The starting design is a 118-residue nanobody against a MIP18 family-like domain-containing protein.

Target sequence: MSPTKEQILEALKQVYDPEIPVDIVNLGLICDVAVQAGEVHVRMTMTSPGCPVGDFLAREVERAIMKLPGVETVSVELVWNPPWTPDRMSADAKQQLRW

Starting nanobody: EVQLVESGGGLVQPGGSLRLSCAASGFTDDGNVMSWVRQAPGKGLEWIGRITDDGDKLYNPSLQSLVTISRDNSKNTLYLQMNSLRAEDTATYYCARLQILPLLEHYWGQGTTVTVSS

A model of the two together, with the target as the first chain:
Amino acid sequence: MSPTKEQILEALKQVYDPEIPVDIVNLGLICDVAVQAGEVHVRMTMTSPGCPVGDFLAREVERAIMKLPGVETVSVELVWNPPWTPDRMSADAKQQLRW
Amino acid sequence: EVQLVESGGGLVQPGGSLRLSCAASGFTDDGNVMSWVRQAPGKGLEWIGRITDDGDKLYNPSLQSLVTISRDNSKNTLYLQMNSLRAEDTATYYCARLQILPLLEHYWGQGTTVTVSS
């Protein structure tokens, strides 16, 4: 009984960037979610290379997904290609930041 | 020109305390998040925590019992109070300021070095 990709993304909307007051889904940080049985792999980016919160956020993502029923392992990979751009933000995120 | 200048580093004995300062100047934008980050020799960057312009604080849970962040907006100065220091707290400590508009950029200071040793 594995979670769907949609259930994982919904859980991740509860995870906020500690410096940017937007959840990581609306901020456009999630690049890919793969689910196989109880294994979840997330590829995530940051708004800039060398962003100091990357490891902190990766742990928060892992924790949020581990709470879902049917999840046995979570891995989070920080990726930098393609680089993040403001176009990855949702319209809501842009409005929240007064973009 | 915008600047962040850290100070207050030095040699301290295990169990000691130290207060670091970060003076910010040249910023003309709205209040932004300011952060402390450290880098131990041969290690990657470790986020310590951040404080918002209205004083809301958030810390890395692994460091929360060691540190207190504060800011004095009248002096544009950020502070990091560290207590009960251990040898593993030896690092270069940087302050950073997030500027959201137009490009979500961090500005960094040069760092101040803390050595915890007998």
């Amino acid at each position: 009984m594995s979670p769907t990709k949609e259930q994982i993304l919904e859980a991740l909307k509860q995870v906020y960037d500690p410096e940017i007051p937007v959840d990581i889904v609306n901020l456009g940080l999630i690049c890919d979610v793969a689910v196989q049985a109880g294994e979840v792999h997330v590829r995530m980016t940051m708004t800039s290379p060398g962003c100091p919160v990357g490891d902190f956020l990766a742990r928060e993502v892992e924790r949020a997904i581990m709470k879902l029923p049917g999840v046995e392992t979570v891995s989070v990979e920080l990726v930098w290609n393609p680089p993040w751009t403001p176009d990855r933000m949702s319209a809501d995120a842009k409005q929240q930041l007064r973009w | 020109e915008v600047q962040l200048v850290e100070s207050g580093g030095g040699l301290v004995q295990p169990g000691g305390s130290l207060r670091l300062s970060c003076a910010a100047s040249g910023f003309t934008d709205d209040g932004n998040v300011m952060s402390w980050v450290r880098q131990a020799p041969g290690k990657g960057l470790e986020w310590i925590g951040r404080i918002t312009d209205d004083g809301d604080k958030l810390y890395n849970p692994s460091l929360q019992s060691l540190v207190t962040i504060s800011r004095d907006n009248s002096k544009n100065t950020l502070y990091l109070q560290m207590n009960s220091l251990r040898a593993e707290d030896t690092a270069t400590y940087y302050c950073a300021r997030l500027q959201i508009l137009p490009l979500l950029e961090h500005y960094w200071g040069q760092g101040t070095t803390v050595t915890v040793s007998s």

Residues are numbered sequentially along each chain, not by an antibody scheme. The nanobody surrounds the target's acidic E19 with V33, S35, L98 and H106. Its framework, notably W47, covers target P18, P52, V53 and F56, while nonpolar residues of its CDR3 loop meet the patch around target I20 and W99. All structures and binding effects described here are computed, not measured. Each mutant is compared with the reference, the best design up to that point.

What happens with R50Q and I100V, where R50 in CDR2 hydrogen-bonds to the backbone of target P18 and I100 in CDR3 rests on target L97?

Result: Predicted binding is far weaker, and no reliable pose emerges. Both side chains are shorter and may fail to reach their partners, though their effects cannot be separated.

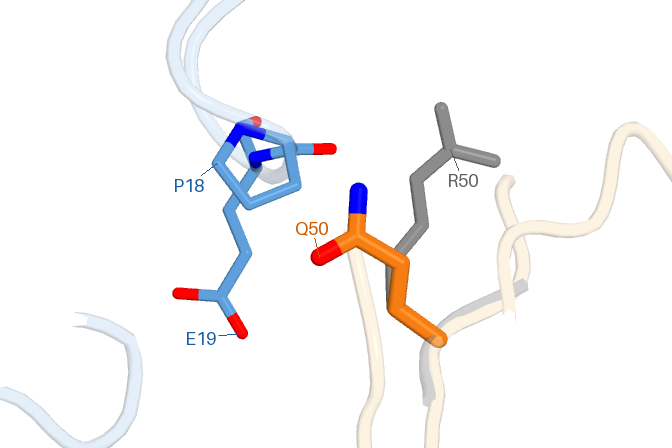
R50Q overlaid on the reference pose near target P18 and E19, with the old side chain gray, the new one orange and target residues blue. Only one of the repeated predictions is pictured each time, with dashes for its possible hydrogen bonds; a bond that most other predictions lack is treated as absent in the text.

V33 in CDR1 lies against target E19. What does V33K do?

Result: The mutant is predicted to bind much worse and cannot be placed with confidence. A positive charge beside glutamate looks attractive, but lysine probably needs more room than this valine site offers.

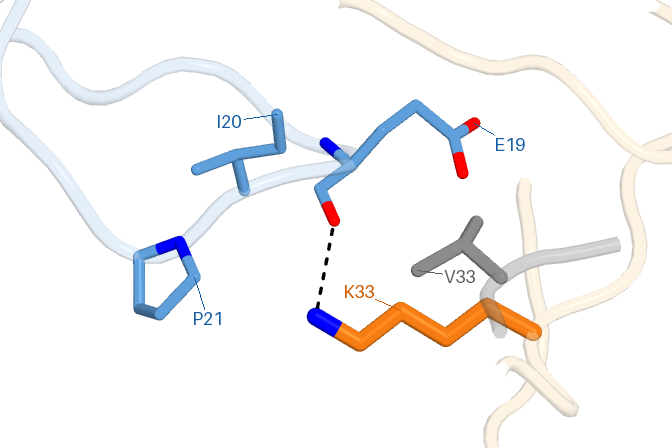
V33K with target E19, I20 and P21.

How does L101H fare, replacing a CDR3 leucine that touches target W99?

Result: It brings a large predicted loss, leaving the binding geometry uncertain. Polar histidine is likely a poor substitute for leucine against the tryptophan ring.

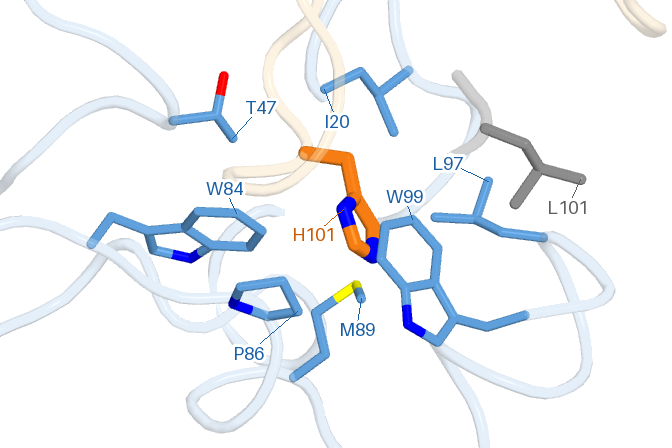
L101H overlaid on the reference pose, with target residues including L97 and W99.

What if I100F puts an aromatic ring where isoleucine meets target L97?

Result: This is expected to be a weaker binder. F100 contacts target P21 instead, suggesting that the ring does not fit the isoleucine's place beside L97.

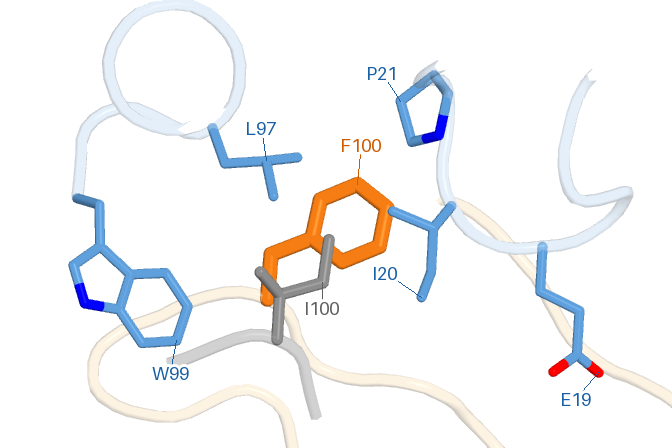
I100F with target residues including P21 and L97.

H106 in CDR3 forms a hydrogen bond with target E19. What follows from H106R?

Result: Predicted binding is stronger, and this mutant replaces the starting design as the reference. R106 forms a salt bridge with target E19 and lies against P52, while nanobody L98 gains contact with target I20. Arginine's reach and dependable positive charge probably explain the benefit.

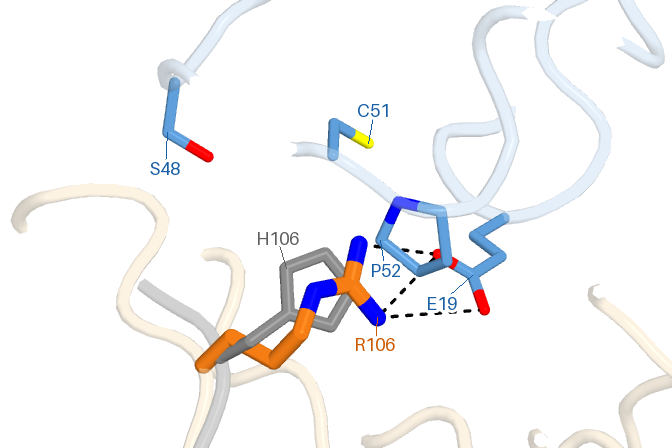
H106R with target E19, S48, C51 and P52.

What about L101I with L104F, when L101 touches target W99 and L104, also in CDR3, sits among target I20, T47, W84 and W99?

Result: The pair is predicted to bind far worse. I101 touches target R98 rather than W99, and F104 gives up target T47 while adding M89 and L97. Elsewhere, nanobody W47 loses its contacts with target E19 and P52, and nanobody R50 no longer leans on E19. The altered shapes may shift the whole binder.

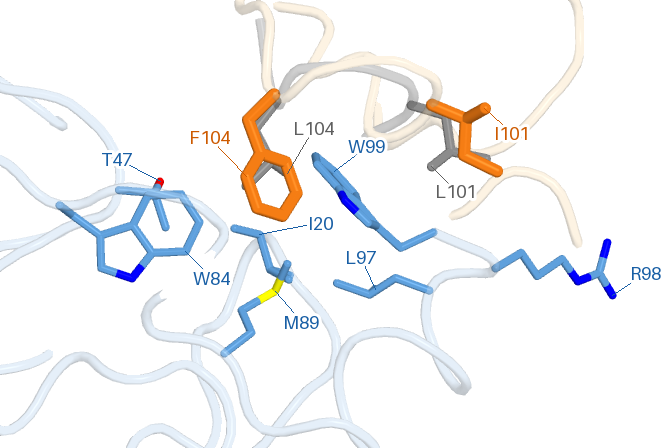
L101I and L104F with target residues including I20, W84, R98 and W99.

In CDR3, L98 contacts target E19 and I20, and P102 grazes target W99. What do L98R and P102L do together?

Result: The predicted loss is large, with no dependable pose. Arginine may crowd the space around target E19, or removing the rigid proline may loosen the loop.

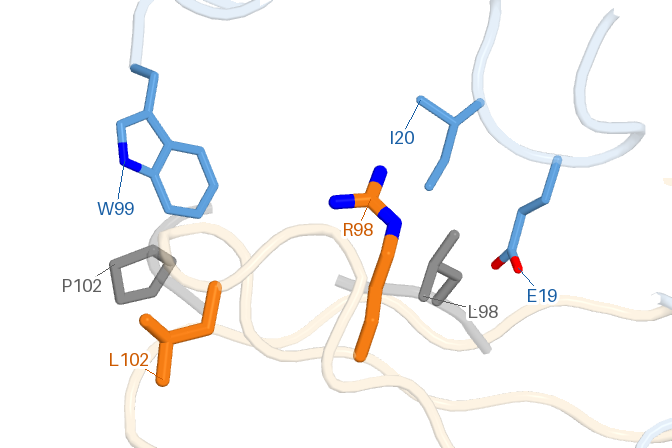
L98R and P102L with target E19, I20 and W99.

How does CDR2 respond to R50M and L58S, given that R50 bonds to the target's P18 backbone and touches E19, while L58 rests on P18?

Result: Predicted binding is weaker. M50 still touches target E19 but cannot donate the hydrogen bond, and the small S58 scarcely reaches target P18. Either loss could be responsible.

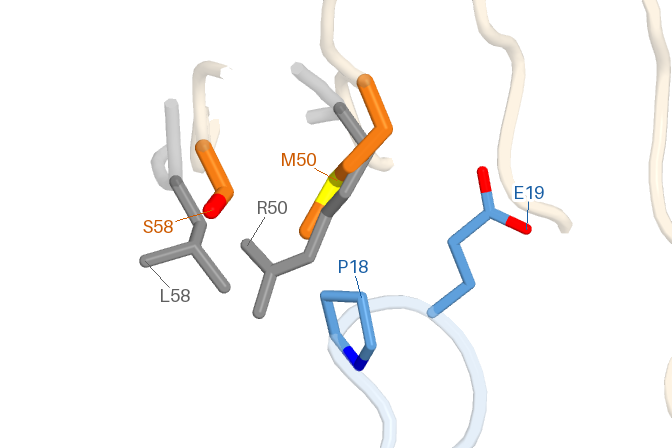
R50M and L58S with target P18 and E19.

What does L104W do in the space that leucine occupies between target I20, T47, W84 and W99?

Result: The mutant is expected to be a much weaker binder, and its placement is unresolved. Tryptophan is hydrophobic too, so excess bulk is the likely problem.

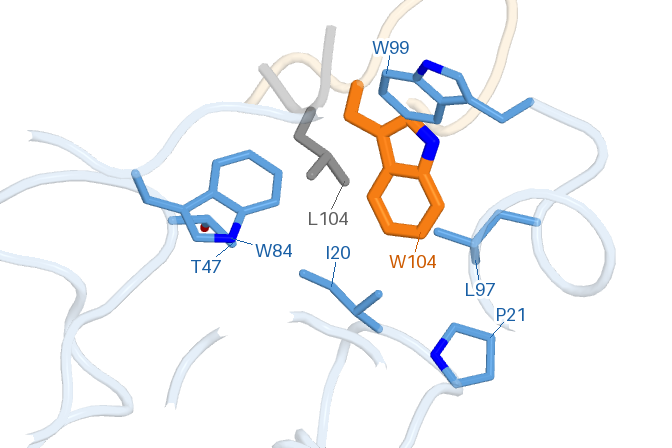
L104W overlaid on the reference pose, with target residues including I20, T47, W84 and W99.

L98 lies against target E19 and I20, while E105 in the same loop has no lasting target contact. What comes of L98K with E105K?

Result: This mutant is predicted to bind better, so both substitutions join H106R in the reference. K98 keeps contact with target I20, K105 has no steady partner on the target, and nanobody R50 stops touching target E19. The contacts do not explain the gain, although extra positive charge near E19, from either substitution, might help.

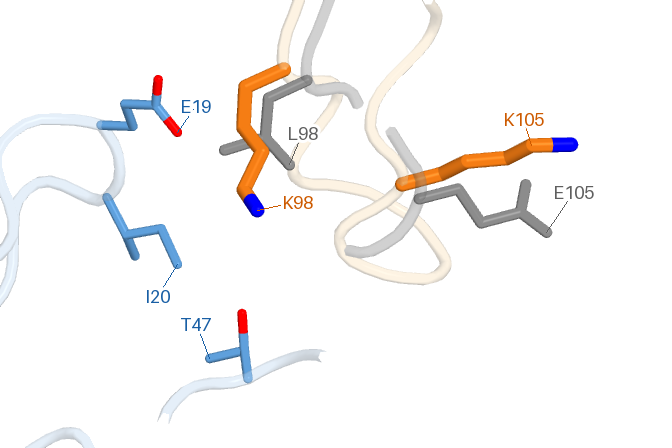
L98K and E105K with target E19, I20 and T47.

What is the effect of L103I, at a CDR3 position that only brushes target W99?

Result: There is a predicted gain, and L103I is carried forward. I103 touches target W99 just as lightly, so the contacts offer no explanation. Its branching close to the backbone may favor a useful loop shape.

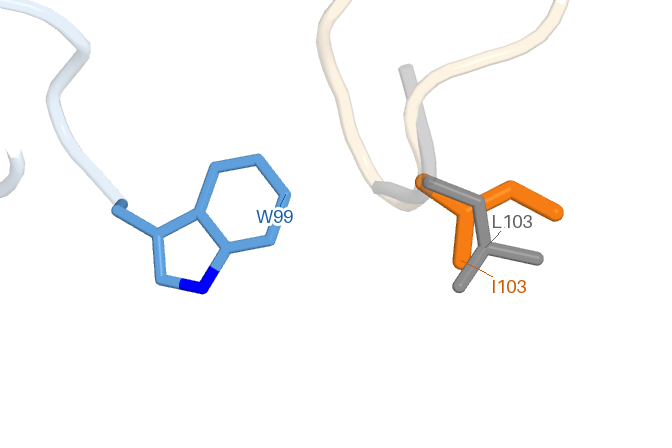
L103I with target W99.

What if R50K and L104K replace the arginine bonded to the target's P18 backbone and the leucine nestled among target I20, T47, W84 and W99?

Result: Predicted binding is much weaker, and no trustworthy pose is found. Burying a charge at position 104 is probably costly, and lysine at 50 may not reproduce arginine's hydrogen bond. Neither is tested alone.

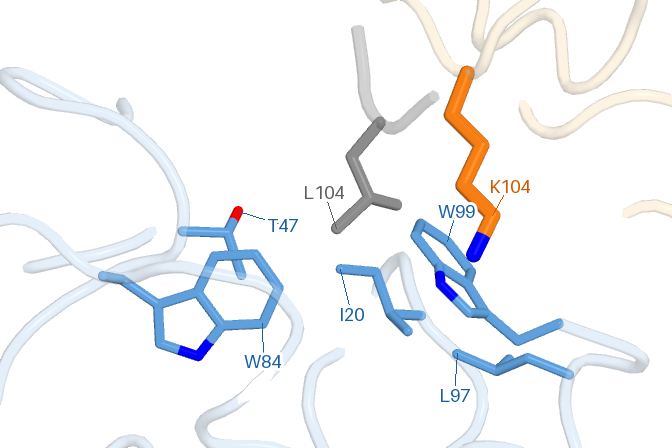
L104K overlaid on the reference pose, with target I20, T47, W84, L97 and W99.

In the reference, L101 contacts target R98 and W99, and P102 skims W99. How do L101Y and P102V fare?

Result: The mutant is predicted to bind worse despite several new interactions. Y101 meets target L97 and R98, and V102 makes a backbone-to-backbone hydrogen bond with L97. Salt bridges join nanobody D30 to target R98 and nanobody K98 to target E19. However, position 101 leaves target W99 and I100 leaves target L97, and that nonpolar packing may be worth more.

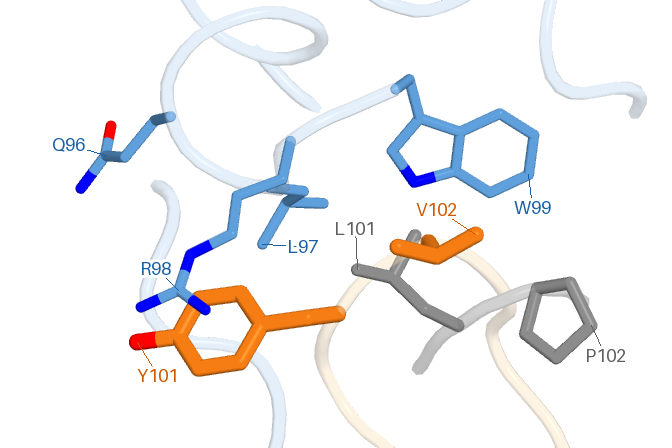
L101Y and P102V with target Q96, L97, R98 and W99.

What does R106M do to a position that pairs with target E19 and rests on P52?

Result: It gives a predicted loss. M106 hardly reaches target E19, and both it and framework L45 are out of contact with target P52. Nanobody K98 takes up a salt bridge with E19, which apparently does not make up for the arginine.

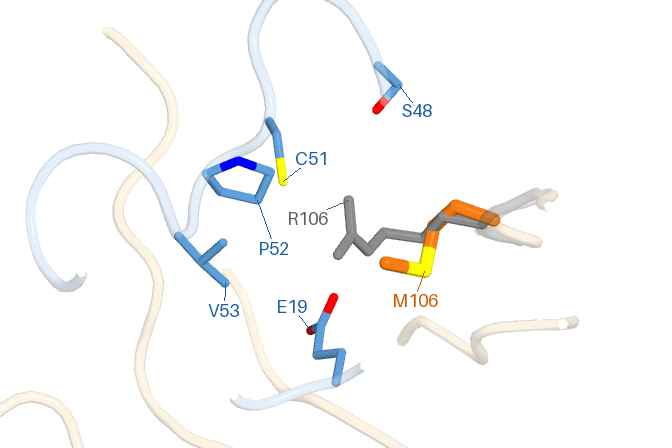
R106M with target residues including E19 and P52.

S35 in CDR1 hydrogen-bonds to target E19, the salt-bridge partner of R106. What happens with S35R and R106L?

Result: A far weaker binder is expected, with no settled pose. Leucine cannot pair with the glutamate, and arginine probably does not fit in serine's small space, so both substitutions may contribute.

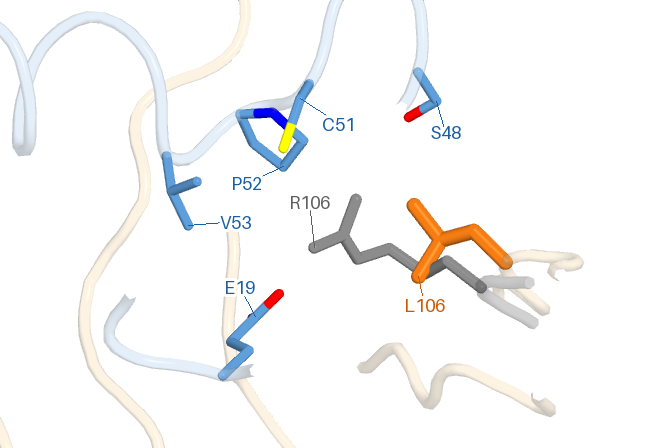
R106L overlaid on the reference pose, with target residues including E19 and P52.

What about D30E and I100L, where D30 in CDR1 has no consistent target contact and I100 touches target L97?

Result: Predicted binding is weaker. E30 still lacks a steady partner, while L100 trades target L97 for I20, P21 and a backbone hydrogen bond to W99. As with I100F, leaving L97 may be the cost, though D30E could share the blame.

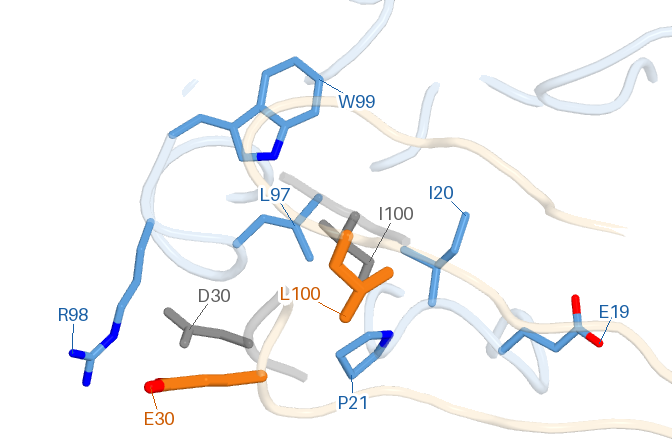
I100L and D30E with target residues including I20, P21, L97 and W99.

The best design of the series carries L98K, L103I, E105K and H106R, and is predicted to bind far better than the start, with a confidently modelled interface.

Final nanobody: EVQLVESGGGLVQPGGSLRLSCAASGFTDDGNVMSWVRQAPGKGLEWIGRITDDGDKLYNPSLQSLVTISRDNSKNTLYLQMNSLRAEDTATYYCARKQILPILKRYWGQGTTVTVSS

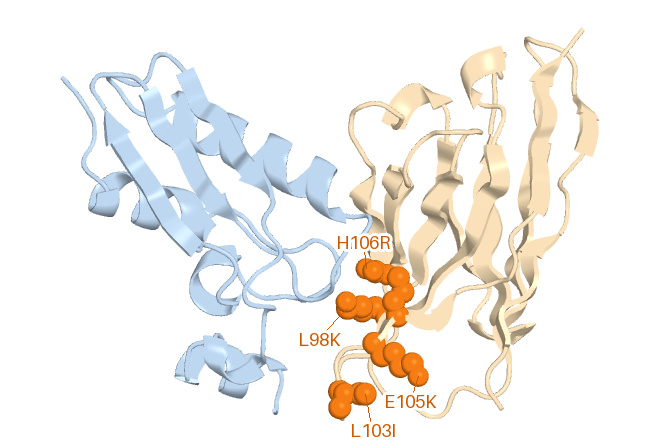
The final complex, with the target pale blue, the nanobody pale orange and side chains that differ from the start as orange spheres.

The predictions favor a binder that surrounds target E19 with well-placed polar groups: arginine at 106 for a salt bridge, with hydrogen bonds from S35 and W47 and a compact V33 alongside. Lysines at 98 and 105 are favored as a pair. R50 and L58 hold target P18, and nonpolar framework residues cover target P52 and F56.

In CDR3, the predictions prefer aliphatic side chains of particular shapes: I100 against target L97, L101 against target W99, L104 among target I20, T47, W84 and W99, and isoleucine at 103. They argue against larger rings at 100 or 104, histidine at 101, lysine at 33 and removing the charge at 106. Every mutant that replaces R50 or P102 also shows a predicted loss, though always alongside another substitution.